# Side-chain preferences of a nanobody against a Flavobacteriaceae dihydroorotase

The starting design was a 123-residue nanobody, modelled with all three complementarity-determining regions (CDRs) against a Flavobacteriaceae dihydroorotase, of which the sequence here may be one domain.

Target sequence: MKTTIFTLLMCCFLSFSNYSQIASDQVKVGDTFTIAKVKMDNYEHIKFPRKNFIIKRGGIATYQNIVNQKVEITSLEEKKDGKIEATIQLKNGKYFFKSHKYIKVNLDEALKEKELI

Starting nanobody: DVQLVESGGGLVQAGGSLRLSCAASGFTVSRVVTYWGRQAPGKGREWVSGIGLRGGYTFYASSVKGRFTISRDNAKNTLYLQMNNLKPEDTALYYCATNLAPQDWDSEVHQYWGQGTQVTVSS

Predicted complex (target, then binder):
């Protein structure tokens, strides 16, 4: 009875894990994602700079040319707090806001909250 | 300083085996994605195999899947590539690599790799 139940639970867990297509532990450098549209351009887990920092660097603080754009993973690191931090760049070769080549992402959270798809 | 040192290459007959090692220093191999690449003479660099951040998940190029096995020893901060059933087309300079996040927003992503270890497979 317990052995049969344990085996069934393990199979269900493995099936669920195998069905999950985007887990940060299966992500590698070079993988492509898309920046999704979110309400009011309020990204909590894609760490876009504040507008004053964009303007200070001569950038244009608008999300029009960022939403729905493809990005590439350029680095991945597990931080001491257990979060997975990714670095992304635009696949089109342009800078975010014309000012920032790279943006950091809390990858698990950004995928879970569908800021990155 | 970030350093990657490959070893274990050599001359081997087709069908033979080699085990490559990559000793890492200046970063923790289990906290970043690390991988093996190779470059054959006159060709571009080719991705071979990688191992995920949290262990247990491994990636292989289709040309080596089933013949090569990547592994990691976290206590030794070392990455391994077991290469079995070697073919002449596996002849290449093999290197391990990682990318580390830039320290500020105007820095380039720092890709690091070692000098590599030569694998030569004779027919």
């Amino acid at each position: 009875m317990k052995t049969t139940i344990f085996t069934l639970l393990m199979c269900c867990f493995l099936s669920f894990s195998n069905y999950s297509q985007i887990a940060s532990d299966q992500v590698k450098v070079g993988d492509t994602f898309t920046i999704a549209k979110v309400k009011m351009d309020n990204y909590e887990h894609i760490k876009f700079p504040r507008k004053n920092f964009i303007i200070k660097r001569g950038g244009i603080a608008t999300y029009q040319n960022i939403v729905n754009q493809k990005v590439e993973i350029t680095s991945l690191e597990e931080k001491k707090d257990g979060k997975i931090e990714a670095t992304i760049q635009l696949k089109n070769g342009k800078y975010f806001f014309k000012s920032h080549k790279y943006i950091k992402v809390n990858l698990d959270e950004a995928l879970k909250e569908k800021e990155l798809i | 300083d970030v350093q990657l040192v490959e070893s274990g290459g050599g001359l081997v007959q087709a069908g033979g085996s080699l085990r490559l090692s990559c000793a890492a220093s200046g970063f923790t191999v289990s906290r970043v994605v690390t991988y093996w690449g190779r470059q054959a003479p006159g060709k571009g660099r080719e991705w071979v195999s990688g191992i995920g951040l949290r262990g247990g998940y491994t990636f292989y190029a289709s040309s080596v899947k089933g013949r090569f096995t990547i592994s990691r020893d976290n206590a030794k901060n070392t990455l391994y590539l077991q290469m079995n059933n070697l073919k002449p087309e596996d002849t290449a300079l093999y290197y391990c690599a990682t990318n580390l996040a830039p320290q500020d927003w105007d820095s380039e992503v720092h890709q690091y790799w070692g000098q590599g270890t030569q694998v030569t497979v004779s027919s």

Numbering runs sequentially along each chain rather than by an antibody scheme, and residues belong to the binder unless assigned to the target. Nothing was measured: the structures and the effect of every mutation were computed.

CDR1 lay along target strand residues L76 to E78. CDR2 covered target D25, Q26 and I84, while framework W47 rested on target K28. CDR3 stretched from target V29, T74 and S75 to the target loop at H100 to Y102 and the helical target residue R57. Each mutant was built on, and compared with, the best design up to that point, called the incumbent.

## CDR2 at the target helix and the charged contacts of CDR3

With Y57H adopted, the target was predicted to be held more tightly. Tyrosine had simply leaned on target Q26, whereas histidine packed against target D25 and Q26, hydrogen-bonded to the latter and made a backbone hydrogen bond to the former. The smaller ring, able to donate or accept hydrogen bonds, probably suited this polar patch. W105 also gained contact with target R57, and the mutant became the incumbent.

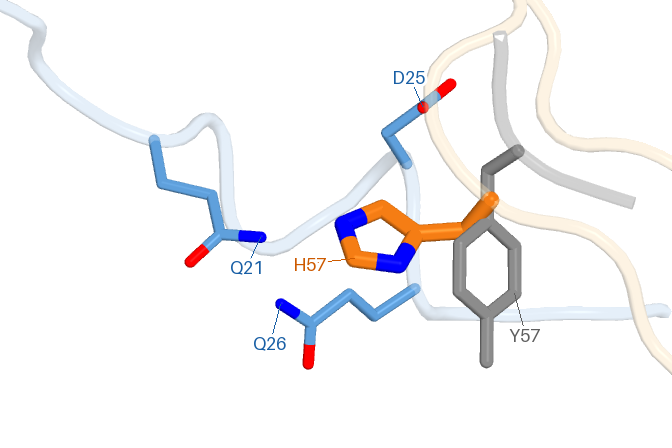
Y57H beside target Q21, D25 and Q26, with the old side chain in gray, the new one in orange and target residues in blue. Dashes in these pictures mark polar contacts in a single prediction; the description keeps to bonds found in a majority of the models.

E108H, in CDR3, had no appreciable effect on predicted binding and was not kept. Glutamate had formed a salt bridge with target K101 and a hydrogen bond with target Y102, while histidine only grazed them. Meanwhile R54 switched its salt bridge from target D108 to target E78. The glutamate's bonds apparently contributed little overall, as is common for exposed pairs that compete with water.

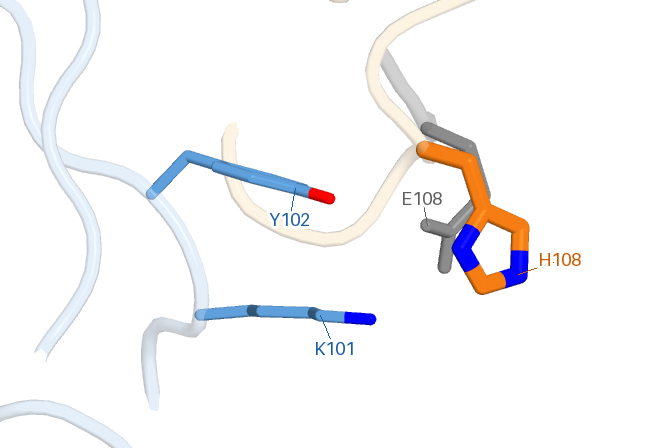
E108H with target K101 and Y102.

## CDR1 and CDR3 along the target strand

For the S30L mutant, binding was expected to be on par with the incumbent's. Serine and leucine alike made only glancing contact with target E78, so the added hydrocarbon at this CDR1 position seemed to have nothing to bury itself against. Serine stayed.

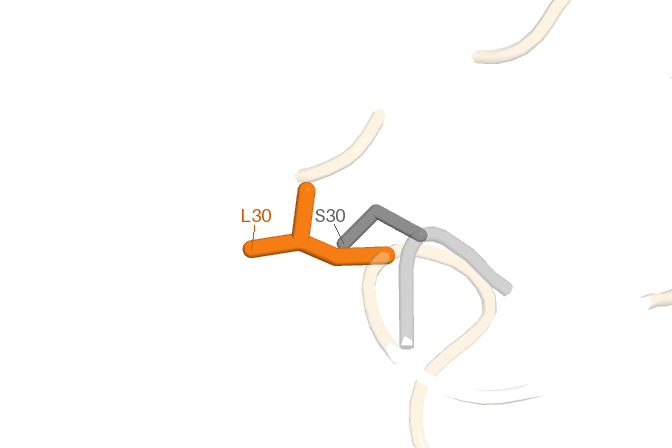
S30L, with no target residue near enough to be drawn.

The N99L mutant was predicted to bind less tightly than the incumbent. This CDR3 asparagine had packed against target V29 and S75 while hydrogen-bonding to the backbone of target T74. Leucine, similar in size but lacking the amide, kept only the contact with target V29, and L53 lost a backbone hydrogen bond to target D25. The site appeared to need a polar group as well as volume, and asparagine was retained.

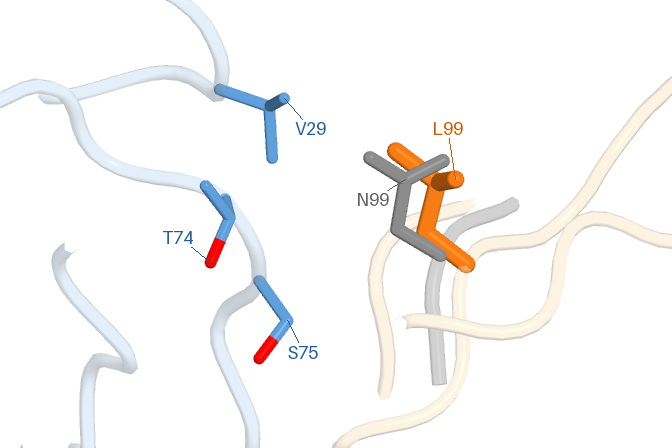
N99L among target V29, T74 and S75.

R31Y, in CDR1, left computed binding level with the incumbent's and was set aside. The backbone-to-backbone hydrogen bond with target E78 survived, while a further hydrogen bond to that residue's backbone gave way to packing. A link made through the main chain could plausibly accommodate either side chain.

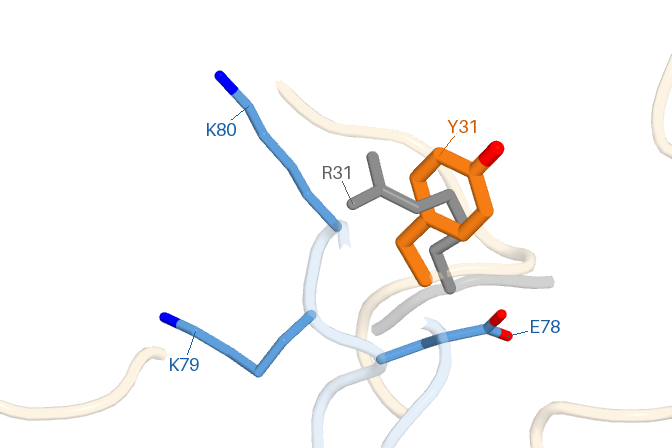
R31Y alongside target E78, K79 and K80.

## The middle of CDR3

W105E made modelled binding no different, so the incumbent stood. Tryptophan had lain against target F53 and R57, whereas glutamate scarcely reached the arginine despite their opposite charges. V109 gained contact with target T87, but P102 lost its packing on target T87 and Y102, and R54 its salt bridge to target D108. The large aromatic ring seemed dispensable.

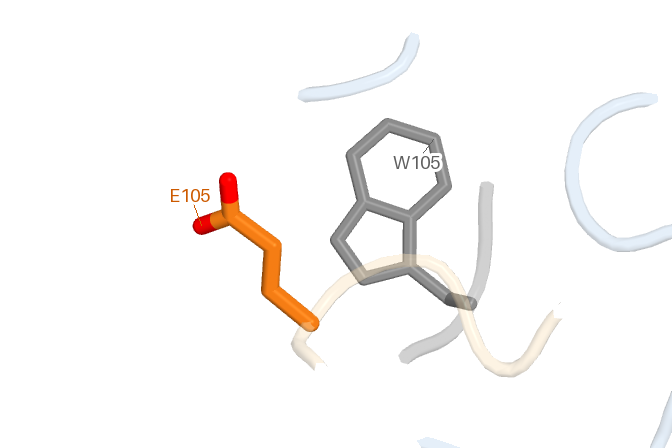
W105E, with the old binder laid onto the new pose and no target residue close enough to be drawn.

With A101Y in place, the target was predicted to be held more weakly. Alanine had sat lightly by target S75, E77, T87 and K104. Tyrosine packed against target T87, Y102 and K104, but neighbouring P102 lost its own packing on the first two, and W105 left target R57. The ring probably won its contacts by displacing the loop, and it was rejected.

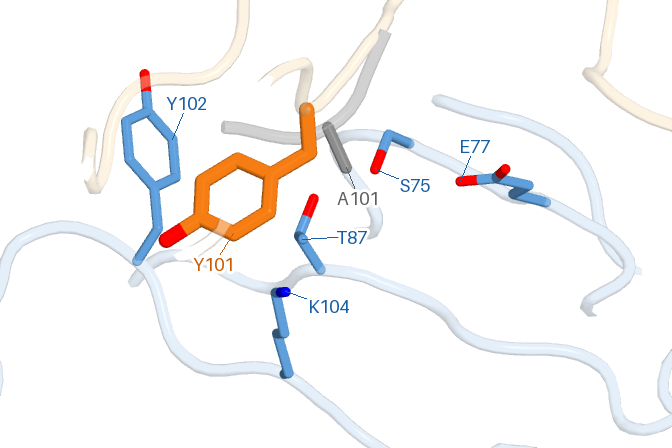
A101Y with target S75, E77, T87, Y102 and K104.

## The CDR2 turn and the flanking loops

H57R weakened predicted binding, and histidine was kept. Arginine only brushed target D25 and Q26, giving up the histidine's packing and hydrogen bonds. Nearby R54 also left target I84 and traded its salt bridge with target D108 for one with target E78. A compact fit seemed to matter more here than placing a positive charge near the aspartate.

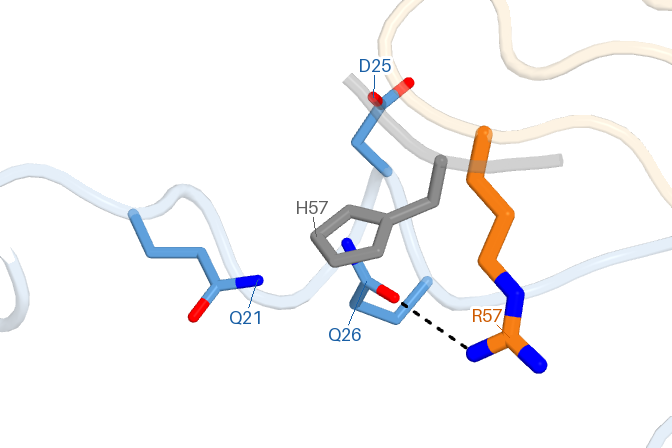
H57R beside target Q21, D25 and Q26.

For the double mutant G52R and S107I, binding was expected to be far weaker than the incumbent's. G52 in CDR2 had been just within reach of target D25, and S107 in CDR3 of target Y102. The mutant could not be placed reliably on the target, so its contacts were unknown. Arginine may have overfilled the space left by glycine, but neither mutation was tested alone, and both were dropped.

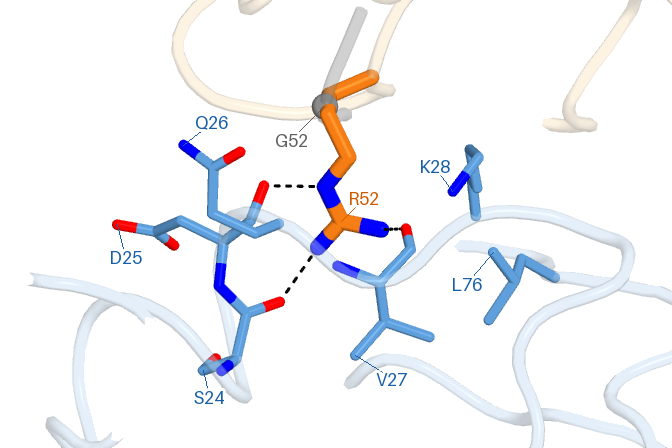
G52R with target S24, D25, Q26, V27, K28 and L76.

The mutant combining G56R and A101R was predicted to bind less tightly than the incumbent and was discarded. In CDR2, position 56 kept its backbone hydrogen bond to target D25. In CDR3, R101 replaced alanine's light contacts with salt bridges to target E77 and E85, but came close to the positive target K104. Repulsion or crowding may have outweighed the new pairs, although a cost from losing G56 could not be excluded.

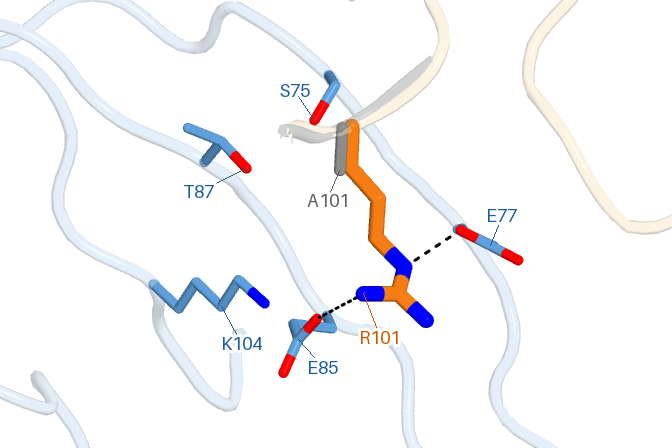
A101R among target S75, E77, E85, T87 and K104.

R31E brought computed binding down relative to the incumbent, so arginine remained. The main-chain pairing with target E78 persisted, but the additional hydrogen bond to its backbone disappeared. Because tyrosine had shed that bond without penalty, the likelier cause was the negative charge introduced near target E77 and E78.

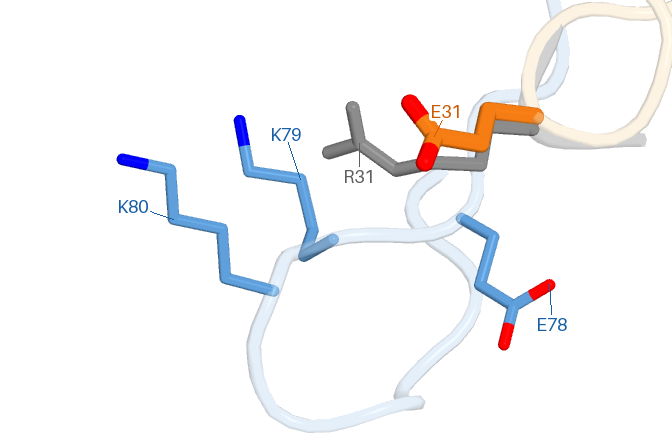
R31E alongside target E78, K79 and K80.

R54L together with N99S made predicted binding weaker, and neither was carried forward. R54 had packed against target I22 and I84, hydrogen-bonded to the backbone of target G82 and paired with target D108. Leucine engaged only target D25. At position 99, serine still touched target S75 but lost target V29 and the bond to target T74. Either set of losses could have accounted for the decline.

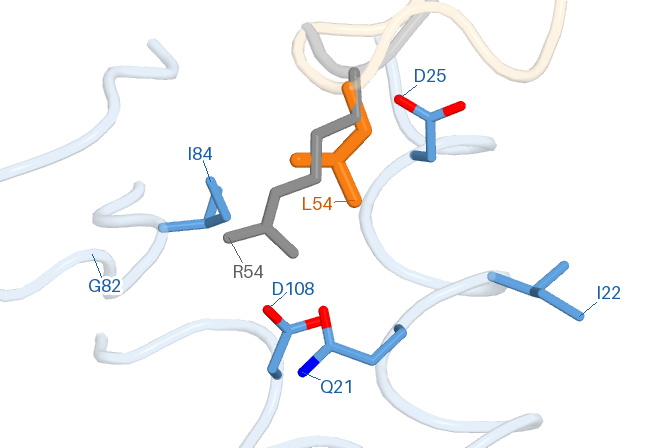
R54L with target Q21, I22, D25, G82, I84 and D108.

## The far end of CDR3 and the centre of CDR2

With W105Q and S107G adopted together, the target was predicted to be held more tightly, and this mutant became the incumbent. Glutamine exchanged tryptophan's contacts with target F53 and R57 for packing and a hydrogen bond at target H100. Glycine, like serine, only skimmed target Y102. V33 gained contact with target V29, and V109 replaced P102 against target T87. The new polar contact, a more pliable loop or both may have helped, but their shares could not be separated.

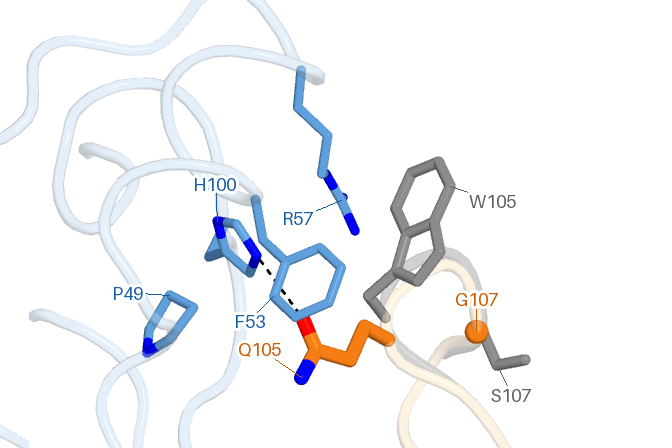
W105Q and S107G with target P49, F53, R57 and H100.

G52R paired with R54I greatly weakened predicted binding and was rejected. In the incumbent, G52 lay at the edge of target D25, while R54 engaged target D25, G82, I84 and D108. No dependable arrangement of the mutant complex emerged. Both mutants containing G52R had now behaved this way, which cast suspicion on bulk at position 52, though removing R54 may have contributed.

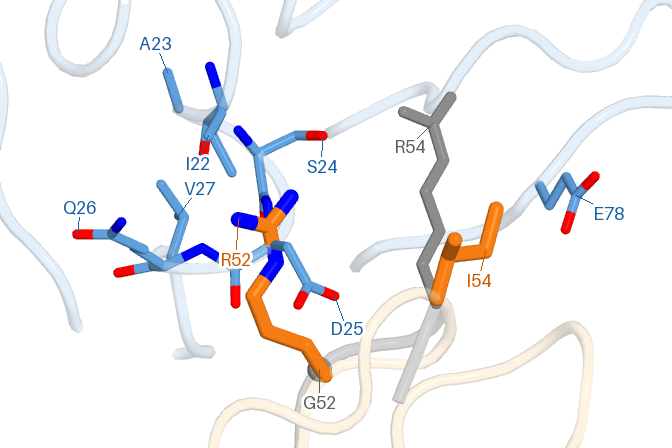
R54I and G52R, with the mutant laid onto the earlier design's pose, beside target I22 to V27 and E78.

For the E108S and V109A mutant, binding was expected to be weaker than the incumbent's, and both mutations were dropped. Serine lost the bonds to target K101 and Y102 and found no stable partner. Valine had covered target T74, T87 and Y102, whereas alanine hardly reached the tyrosine. Since E108H had been tolerated, lost valine packing was the more plausible cause, although it was not isolated.

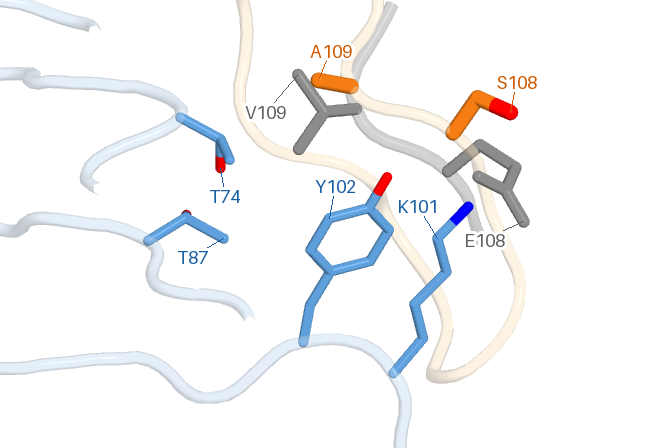
V109A and E108S with target T74, T87, K101 and Y102.

## The start of CDR3 against the target strands

The N99G mutant was predicted to bind far less tightly than the incumbent and was not kept. Without a side chain, the position lost its packing on target V29 and S75 and its bond to the backbone of target T74. Y35 gained contact with target V29, but the hydrogen bonds from Q105 to target H100 and from E108 to target Y102 vanished, as did R54's salt bridge to target D108. Taken with the leucine and serine mutants, this suggested that asparagine anchored the loop.

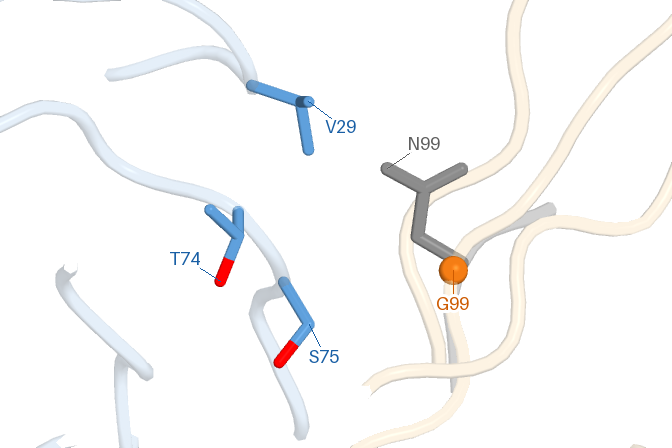
N99G among target V29, T74 and S75.

A101L sent computed binding sharply down relative to the incumbent, so alanine stayed. Leucine pressed against target T87 and K104, which alanine had only approached. Q105 lost its hydrogen bond to target H100, although R31 gained one to the backbone of target E78. As with tyrosine, a larger side chain seemed to add local contact at the expense of the rest of CDR3.

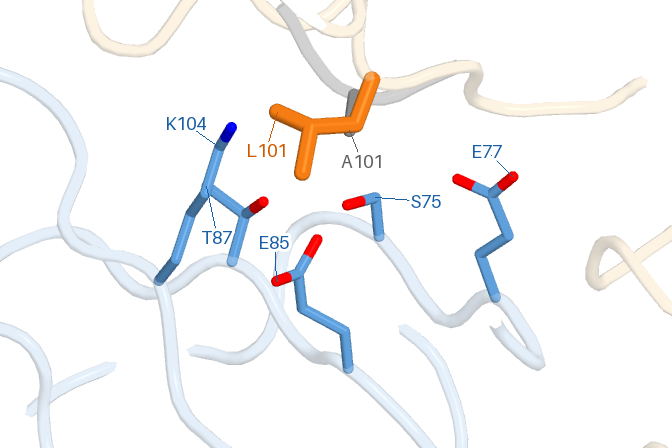
A101L with target S75, E77, E85, T87 and K104.

L100Q made predicted binding stronger, and the mutant became the incumbent. Both side chains had only marginal contact with target S75, and the one gain was V33 packing against that same residue. The contacts did not readily explain the result, although a polar side chain may have been better suited to a position so little buried by the target.

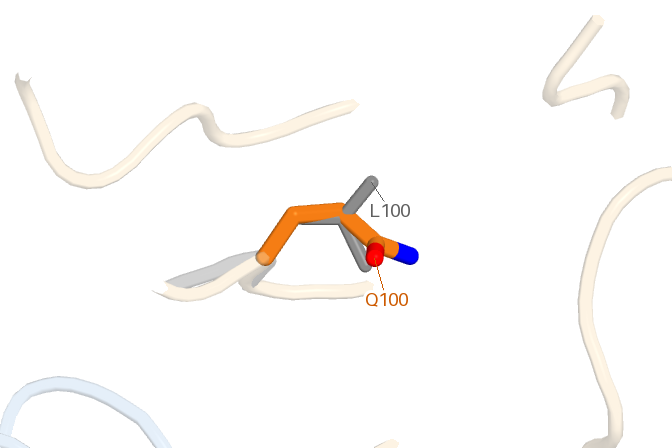
L100Q, with no target residue within drawing distance.

## The interface as a whole

The best design carried Y57H, L100Q, W105Q and S107G. Its interface was modelled with confidence, and its predicted binding was far stronger than that of the starting nanobody.

Best design: DVQLVESGGGLVQAGGSLRLSCAASGFTVSRVVTYWGRQAPGKGREWVSGIGLRGGHTFYASSVKGRFTISRDNAKNTLYLQMNNLKPEDTALYYCATNQAPQDQDGEVHQYWGQGTQVTVSS

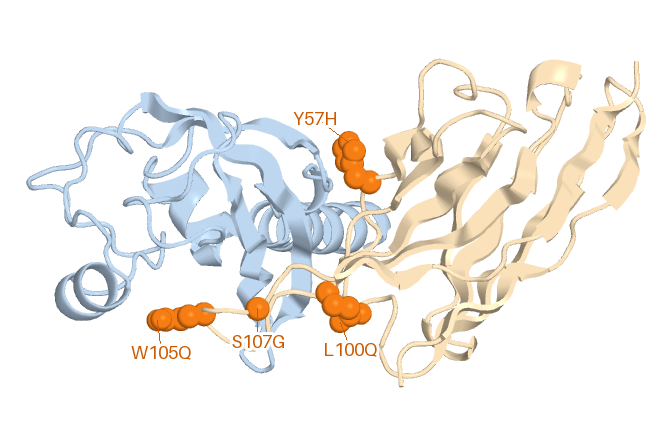
The whole final complex, with the target in pale blue, the binder in pale orange and side chains that differ from the start as orange spheres.

The predictions favored a binder that held the target strand through CDR1 backbone hydrogen bonds at positions 31 and 33, with compact polar side chains on either side. These were histidine at 57, against target D25 and Q26, and asparagine at 99, reaching the backbone of target T74. L53, W47, F59 and P102 supplied packing and D106 paired with target R57, though none of these was varied. Paired mutations also supported, less directly, arginine at 54, valine at 109, and glutamine at 105 with glycine at 107. Glutamine was preferred to leucine at 100, while positions 30 and 108 each tolerated a substitution.

The predictions argued against enlarging A101, replacing N99, placing a negative charge at 31 or arginine at 57, and probably against adding bulk at G52. On this largely polar surface, they favored well-placed hydrogen bonds, with small residues wherever the loops appeared to need room.